# Side chains at the interface of a CtsR minibinder

The target is the bacterial transcriptional regulator CtsR.

Target sequence: MARLVDVIEMMIKEMLDENDGSATISRSSLAERANCVPSQITYVLSTRFSPGNGYIVESRRGGGGQITITRVQHLSKRDYIRSVLDSVGDDLTQQQAKTLLQNTVACGAISAREGTAVMAAVSDRALAKVDTDIRSVVRADVFKNAMLGLMLD

Starting minibinder sequence: SVFGSLSKVFEELFEKNPEVIQYMIKLANNPDDSVEETKKELEKEAKKYGVEMTEEEAYFFILMFWGFDQ

Folding the sequences together gives this model.
Amino acid sequence: MARLVDVIEMMIKEMLDENDGSATISRSSLAERANCVPSQITYVLSTRFSPGNGYIVESRRGGGGQITITRVQHLSKRDYIRSVLDSVGDDLTQQQAKTLLQNTVACGAISAREGTAVMAAVSDRALAKVDTDIRSVVRADVFKNAMLGLMLD
Amino acid sequence: SVFGSLSKVFEELFEKNPEVIQYMIKLANNPDDSVEETKKELEKEAKKYGVEMTEEEAYFFILMFWGFDQ
């Protein structure tokens, strides 16, 4: 089971690399290429290729199992950070910040060290003295400023 | 990418000793340790099981499991 999951993950990543970070294929075609059943493809997509992991998987409506997998790094690093900034509204939870940072690191826009440093700075631990009523608003401001600083080359 | 590499590290550790991942998650959420101290502890712990974590993999592990101390 674990070895098959690794093979499927590697195969999909190779497909994305060969297709400039975006690939469209049916679940049945993926399963055929990997010598597995379609349910294993669904498992890998939900655990390894989730939005939280830096991937967008879209299913075609009524389209016989066709999916499109897009790596967020397909955008330029600067464009991706700008899209992250645009997506952060007036507030941000710790989990939202963590997910955005995980995606940003996974697509290569910032290093794991940089992402973890920002995470530490906006964490509930760092903001413990901030009243819970306004903590998410403060986190959003700190997060946006940190990401703006990382855009400077 | 560091994410893909960390996934392999995580699965290798899980195969060798399932409870080591739970312990490493606790290490990553110790409020008394700095990120740097935690990074070093994670690298050391994985090495006990023959798994080499890079600095980037250790930092990403910390990020991945931030707040997971329940």

Every structure and every effect on binding described here comes from calculation, and none has been measured.

## Helix 1 and the helix 4 region

What happens with F10->M, at a position in the binder's first helix that has no lasting contact with CtsR? Predicted binding is much weaker than for the starting design, which serves as the reference until a variant outranks it. M10 finds no steady partner either, but the binder shifts, and its W66 comes to rest against target R125. The contacts do not explain the loss.

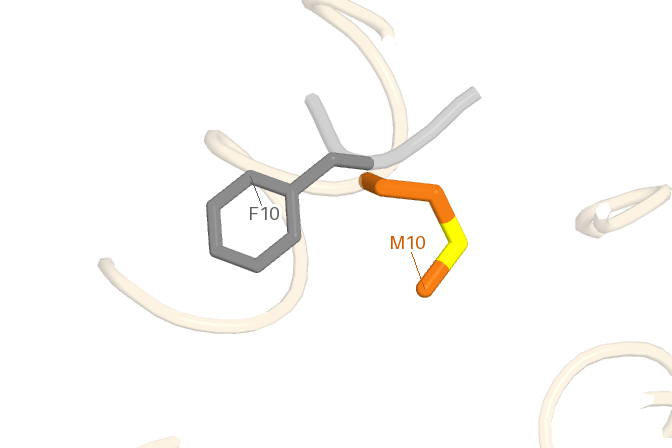
The binder edit F10->M, with the old side chain gray and the new one orange; target residues, blue in these close-ups, are too distant to appear here. Only one of the repeated predictions is pictured each time, with dashes for its possible hydrogen bonds; a bond that most other predictions lack is treated as absent in the text.

How about E56->T + W66->H, given that binder E56 in helix 4 hydrogen bonds to the backbone of target A112, and W66 in the following loop lies against target M119, A120 and S123? The pair ranks far lower, and the binder docks differently. T56 only grazes A112, while H66 keeps a backbone hydrogen bond to target K98 but loses the tryptophan's packing. The smaller, more polar ring probably covers that surface poorly, although either edit could contribute.

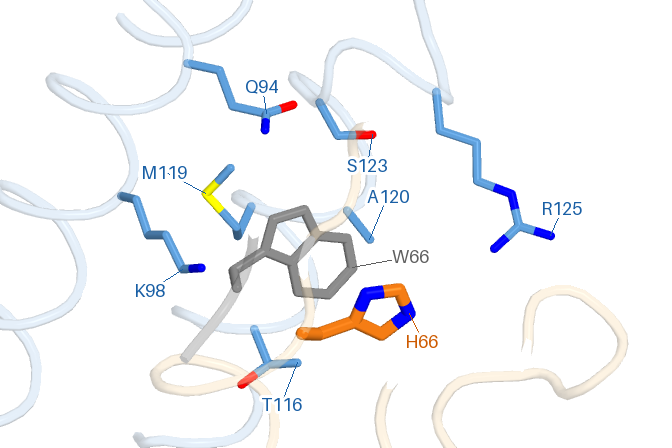
W66->H beside target K98, M119, A120 and S123.

Binder E11 forms a salt bridge with target R48, so how does E11->D fare, with the same charge on a shorter side chain? It is strongly disfavored by the calculation, which cannot place the binder reliably. Aspartate may fall short of the arginine, or its lower preference for helices may unsettle helix 1.

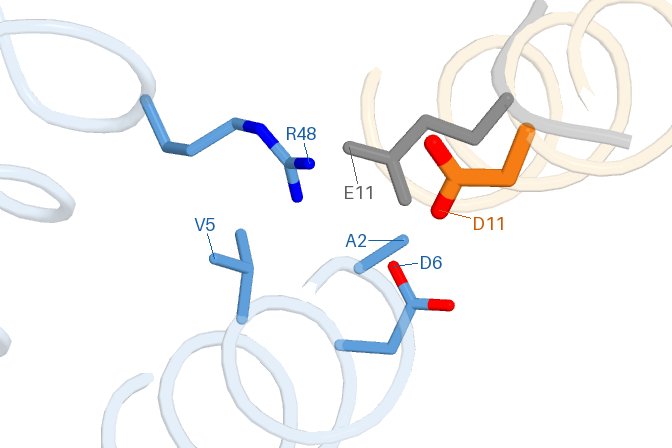
E11->D, overlaid on the reference pose, near target V5, D6 and R48.

What does L63->F do to a helix 4 position that nestles among target L101, Q102, V105 and M119? The variant is a far poorer predicted binder, with no dependable binding arrangement. Phenylalanine is hydrophobic, like most of this patch, so the likely difficulty is the shape of its broad, rigid ring.

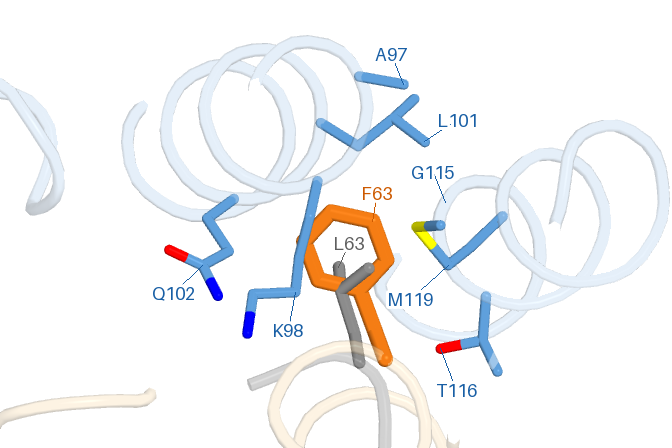
L63->F, overlaid on the reference pose, among target L101, Q102, G115 and M119.

And L63->R, which puts a long, flexible, charged side chain in the same hollow? Predicted binding is again much weaker, and the binder's placement is uncertain. Burying a charge among nonpolar groups usually costs energy, which may add to a mismatch in shape.

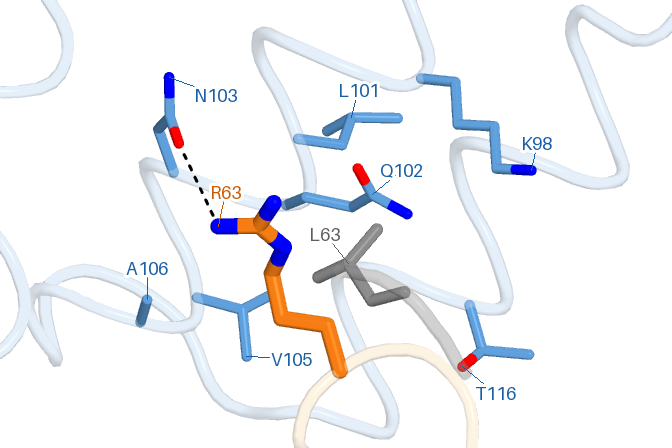
L63->R with target K98, L101, Q102 and V105.

What follows from F3->H + E56->L, when binder F3 rests on target A106 and E56 bonds to the backbone of target A112? Together the edits are predicted to be very harmful, and no trustworthy pose emerges. Histidine makes a nonpolar contact more polar, and a leucine side chain cannot hydrogen bond, but their shares of the loss cannot be separated.

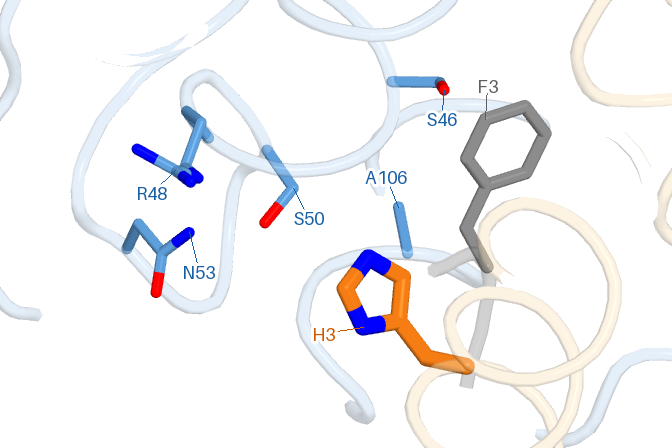
F3->H near target S46, S50, N53 and A106.

## Helix 2

Binder A28, in helix 2, makes no consistent contact with the target, so does A28->V matter? Predicted binding is stronger, and this variant becomes the reference. The binder shifts, V28 makes a backbone hydrogen bond with target R125, and binder W66 also settles against that arginine. Valine's side chain cannot form such a bond, so it probably acts indirectly, by adjusting how the binder sits. The W66 contact alone is unlikely to be the explanation, since it also appears with F10->M.

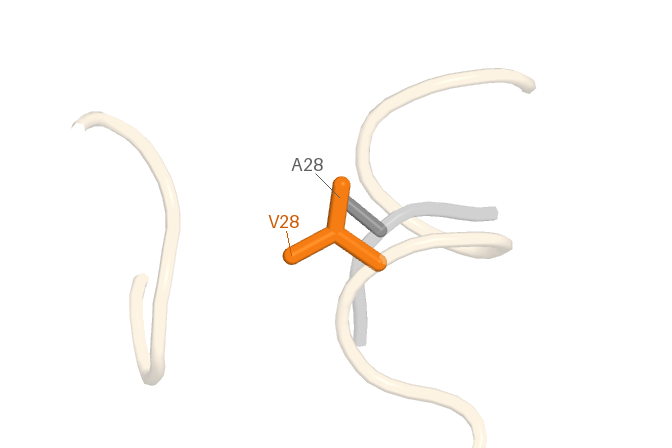
A28->V, with no target residue near enough to be drawn.

## Along helix 4

What comes of Y59->G, where the binder's tyrosine lies across target A112, R113 and T116 and makes a backbone hydrogen bond to T116? The variant ranks far lower, and the calculation settles on no clear pose. Glycine removes the whole packing surface and tends to loosen helices, and both effects plausibly count.

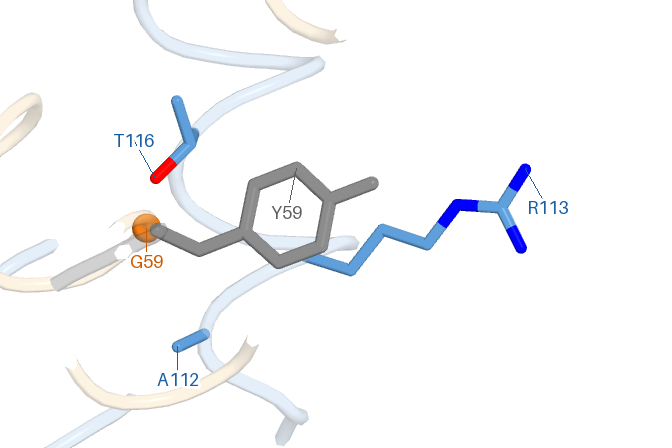
Y59->G, overlaid on the reference pose, with target A112, R113 and T116.

One turn along, binder I62 also leans on target T116; how is I62->N received? It is heavily disfavored by the calculation, leaving the docking unresolved. Asparagine is of roughly similar size but polar, which suggests that nonpolar packing matters here, against the threonine or within the binder itself.

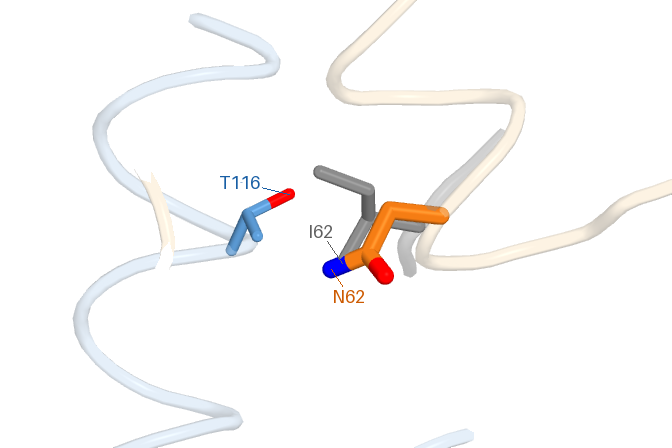
I62->N, overlaid on the reference pose, next to target T116.

Does the picture change with I62->N + M64->H, which also replaces a binder methionine that has a backbone hydrogen bond to target K98? This too is a much poorer predicted binder than the reference, with no reliable placement. I62->N does such damage alone, so all we learn about H64 is that it offers no rescue.

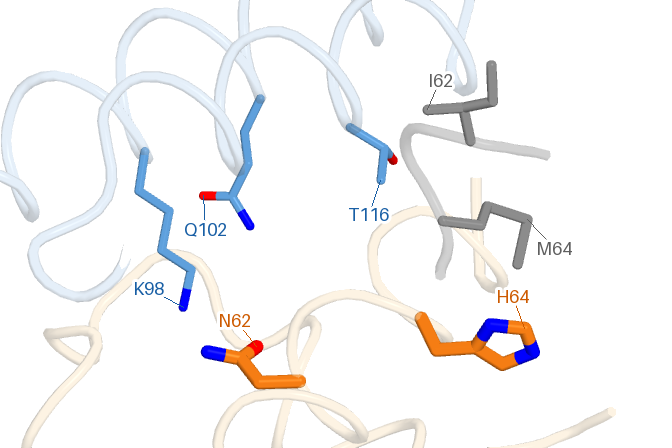
I62->N + M64->H with target K98, Q102 and T116.

In the present reference, binder L63 touches target L101, Q102, V105, G115 and M119 and has a backbone hydrogen bond to Q102, so what about the smaller L63->V? Predicted binding is far weaker. Valine reaches L101, Q102 and T116 but loses the other partners and the hydrogen bond, and binder E56 stops packing against target A112. The side chain seems too short to fill the hollow.

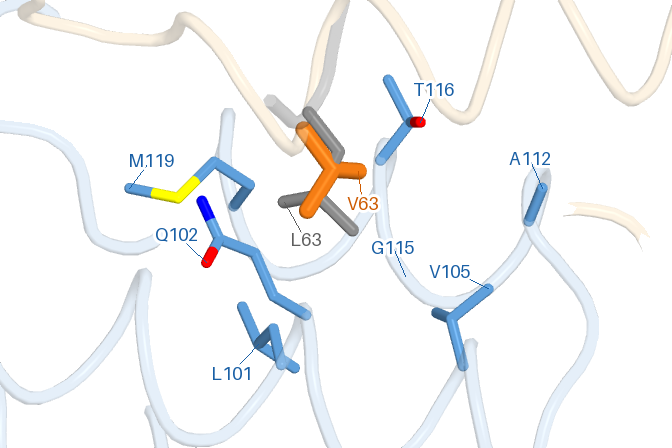
L63->V among target L101, Q102, V105, T116 and M119.

How does Y59->L compare, offering an aliphatic side chain where the ring meets target A112, R113 and T116? It ranks lower, though the drop is less severe than with glycine. Leucine keeps A112, R113 and the backbone hydrogen bond, but no longer packs against T116, and binder E56 loses its hold on A112. Target R113 gains salt bridges to binder E36 and E55, while also coming close to the like charge of binder K39. Those new pairings apparently do not make up for the ring's wider coverage.

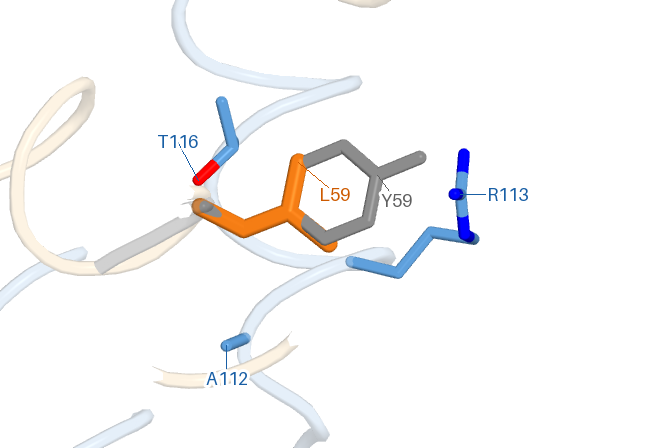
Y59->L with target A112, R113 and T116, the reference binder overlaid on the new pose.

What is the effect of E56->S, given that the glutamate both touches target A112 and hydrogen bonds to its backbone? The edit is predicted to be harmless, ranking about level with the reference, and is not carried forward. Serine hardly reaches A112, so the glutamate's contacts seem to add little. This hints that W66->H and F3->H mattered more in the earlier pairs, although those put different residues at position 56 and lacked V28.

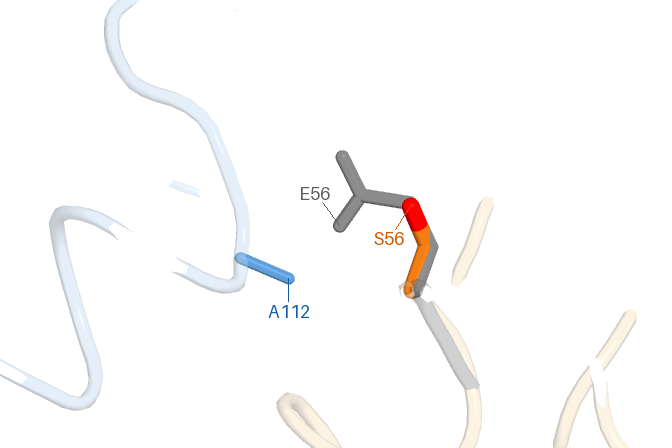
E56->S beside target A112, the reference binder overlaid on the new pose.

## The central contacts and their flanks

What should we expect from F10->M + F60->A, when binder F10 has no steady target partner and F60 sits against target V105? The combination is favored by the calculation and becomes the reference, with V28 retained. The binder shifts so that M10 lies against target S46 and T47, while A60 just brushes target A112. Binder F3 gains target P51 and V105, and binder S7 hydrogen bonds to the backbone of T47.

Removing the rings may let helix 1 approach the target, with F3 taking over at V105. F10->M alone is strongly disfavored in the starting design, so its effect may depend on its surroundings. With no test of F60->A alone, the credit belongs to the pair.

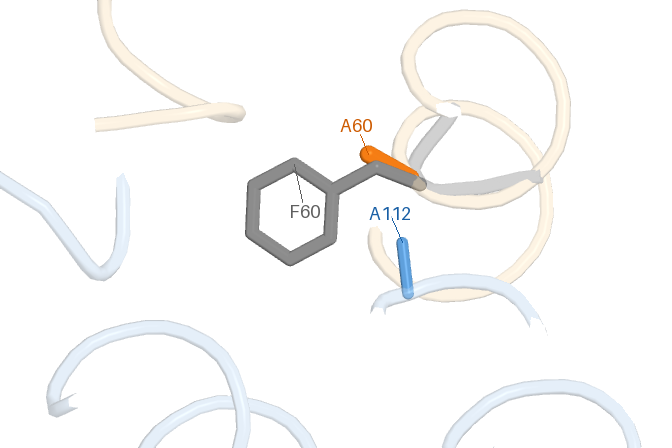
F60->A near target A112, the earlier binder overlaid on the new pose.

Binder W66 now spreads over target M119, A120, S123 and R125, so where does W66->S rank? It ranks far lower. Serine retains only the backbone hydrogen bond to target K98. As the binder shifts, its F68 moves onto A120 and S123, while F3 leaves target P51 and S7 leaves target T47. The large indole surface appears hard to replace, in keeping with the earlier variant containing histidine.

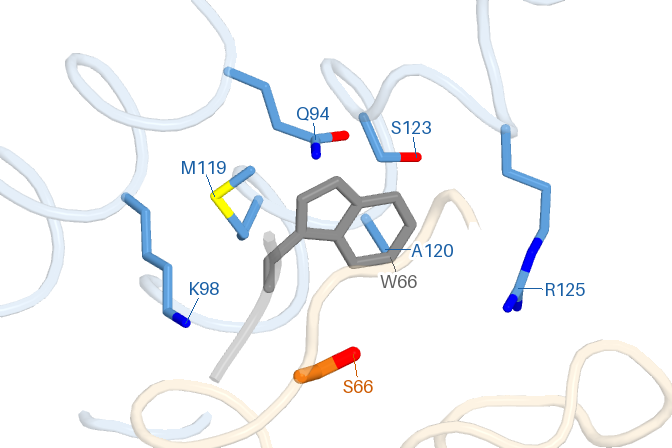
W66->S with target K98, M119, A120, S123 and R125.

What of L63->M, a flexible hydrophobic residue of similar volume, in the hollow formed by target L101, Q102, V105, G115 and M119? It is predicted to be very harmful. Methionine keeps all those partners and the backbone hydrogen bond to Q102, so its own contacts do not account for the result. Elsewhere, binder S7 loses its bond to target T47, and binder M64 loses its packing with target S50 and its backbone bond to Q102. Leucine's exact shape may be what seats the surrounding interface, a reading that also fits phenylalanine, arginine and valine.

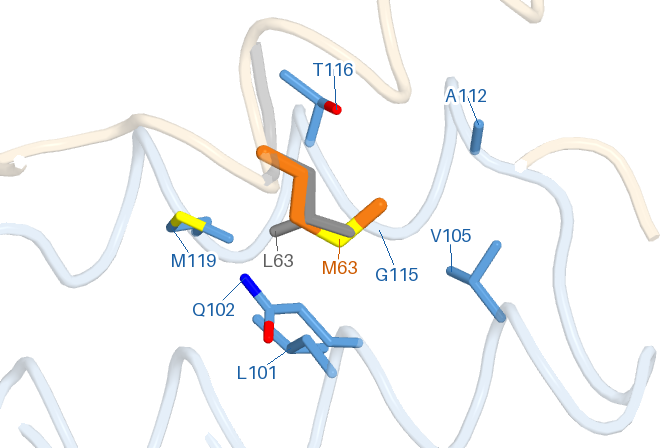
L63->M among target L101, Q102, V105, G115 and M119.

How does the binder respond to I21->G, which removes a helix 2 side chain resting on target Y43? Predicted binding is essentially unchanged, and the reference keeps I21. Glycine makes only glancing contact with target T42. Binder Q22 loses a hydrogen bond to T42 and M10 parts from target T47, while binder F68 picks up target E58. This flank probably contributes little, or the changes offset one another.

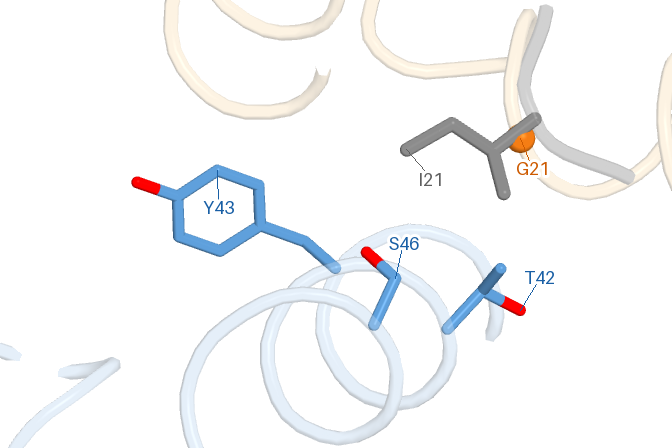
I21->G near target T42, Y43 and S46.

And F68->D, which places a charge in the binder's terminal loop where a ring touches target R27, V57 and S59? The variant is a better predicted binder and becomes the reference. D68 forms a salt bridge with target K98, and the binder shifts, separating its F3 from target P51 and its S7 from target T47. K98 already makes backbone hydrogen bonds with this stretch of the binder, so pairing its charge plausibly strengthens that attachment enough to outweigh the lost contacts.

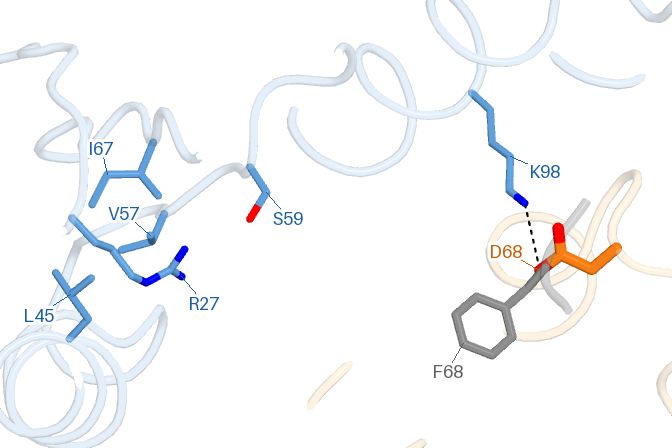
F68->D with target R27, V57, S59 and K98.

## The whole interface

The highest-ranked design carries F10->M + A28->V + F60->A + F68->D. Its predicted binding is far stronger than that of the start, and its interface is modelled with confidence.

Its sequence: SVFGSLSKVMEELFEKNPEVIQYMIKLVNNPDDSVEETKKELEKEAKKYGVEMTEEEAYAFILMFWGDDQ

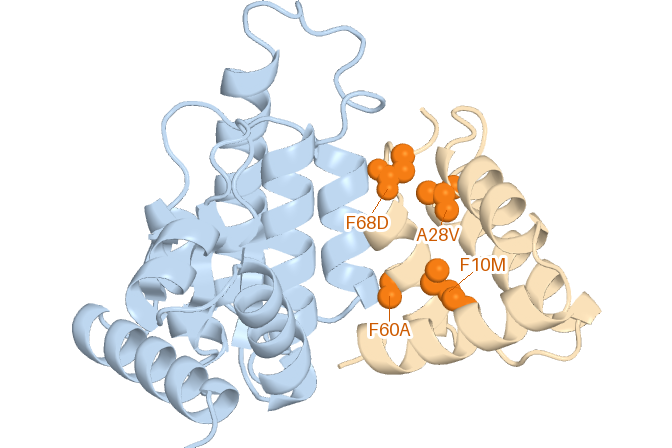
The whole complex, with CtsR pale blue, the binder pale orange and the side chains that differ from the start as orange spheres.

What, then, does CtsR want from a binder? The predictions favor closely fitted packing from helix 4 and the loop after it. Binder position 63 calls for leucine in the hollow lined by target L101, Q102, V105, G115 and M119. Position 66 is best served by tryptophan across target M119, A120, S123 and R125, position 59 by tyrosine over target A112, R113 and T116, and position 62 by nonpolar isoleucine beside T116.

Around that centre, the calculation favors valine at binder position 28, aspartate at 68 to meet target K98, and methionine at 10 together with alanine at 60. Binder F3, against target Q102, V105 and A106, seems worth keeping, though it is never edited alone. Glutamate is preferred to aspartate at position 11 in the starting design, even though its salt bridge is not among the best design's contacts. Positions 21 and 56 each tolerate a smaller residue.

The predictions argue against shrinking the binder's side chains at 59 and 66, making 62 polar, or changing the shape or charge of 63, even by a substitution as conservative as methionine.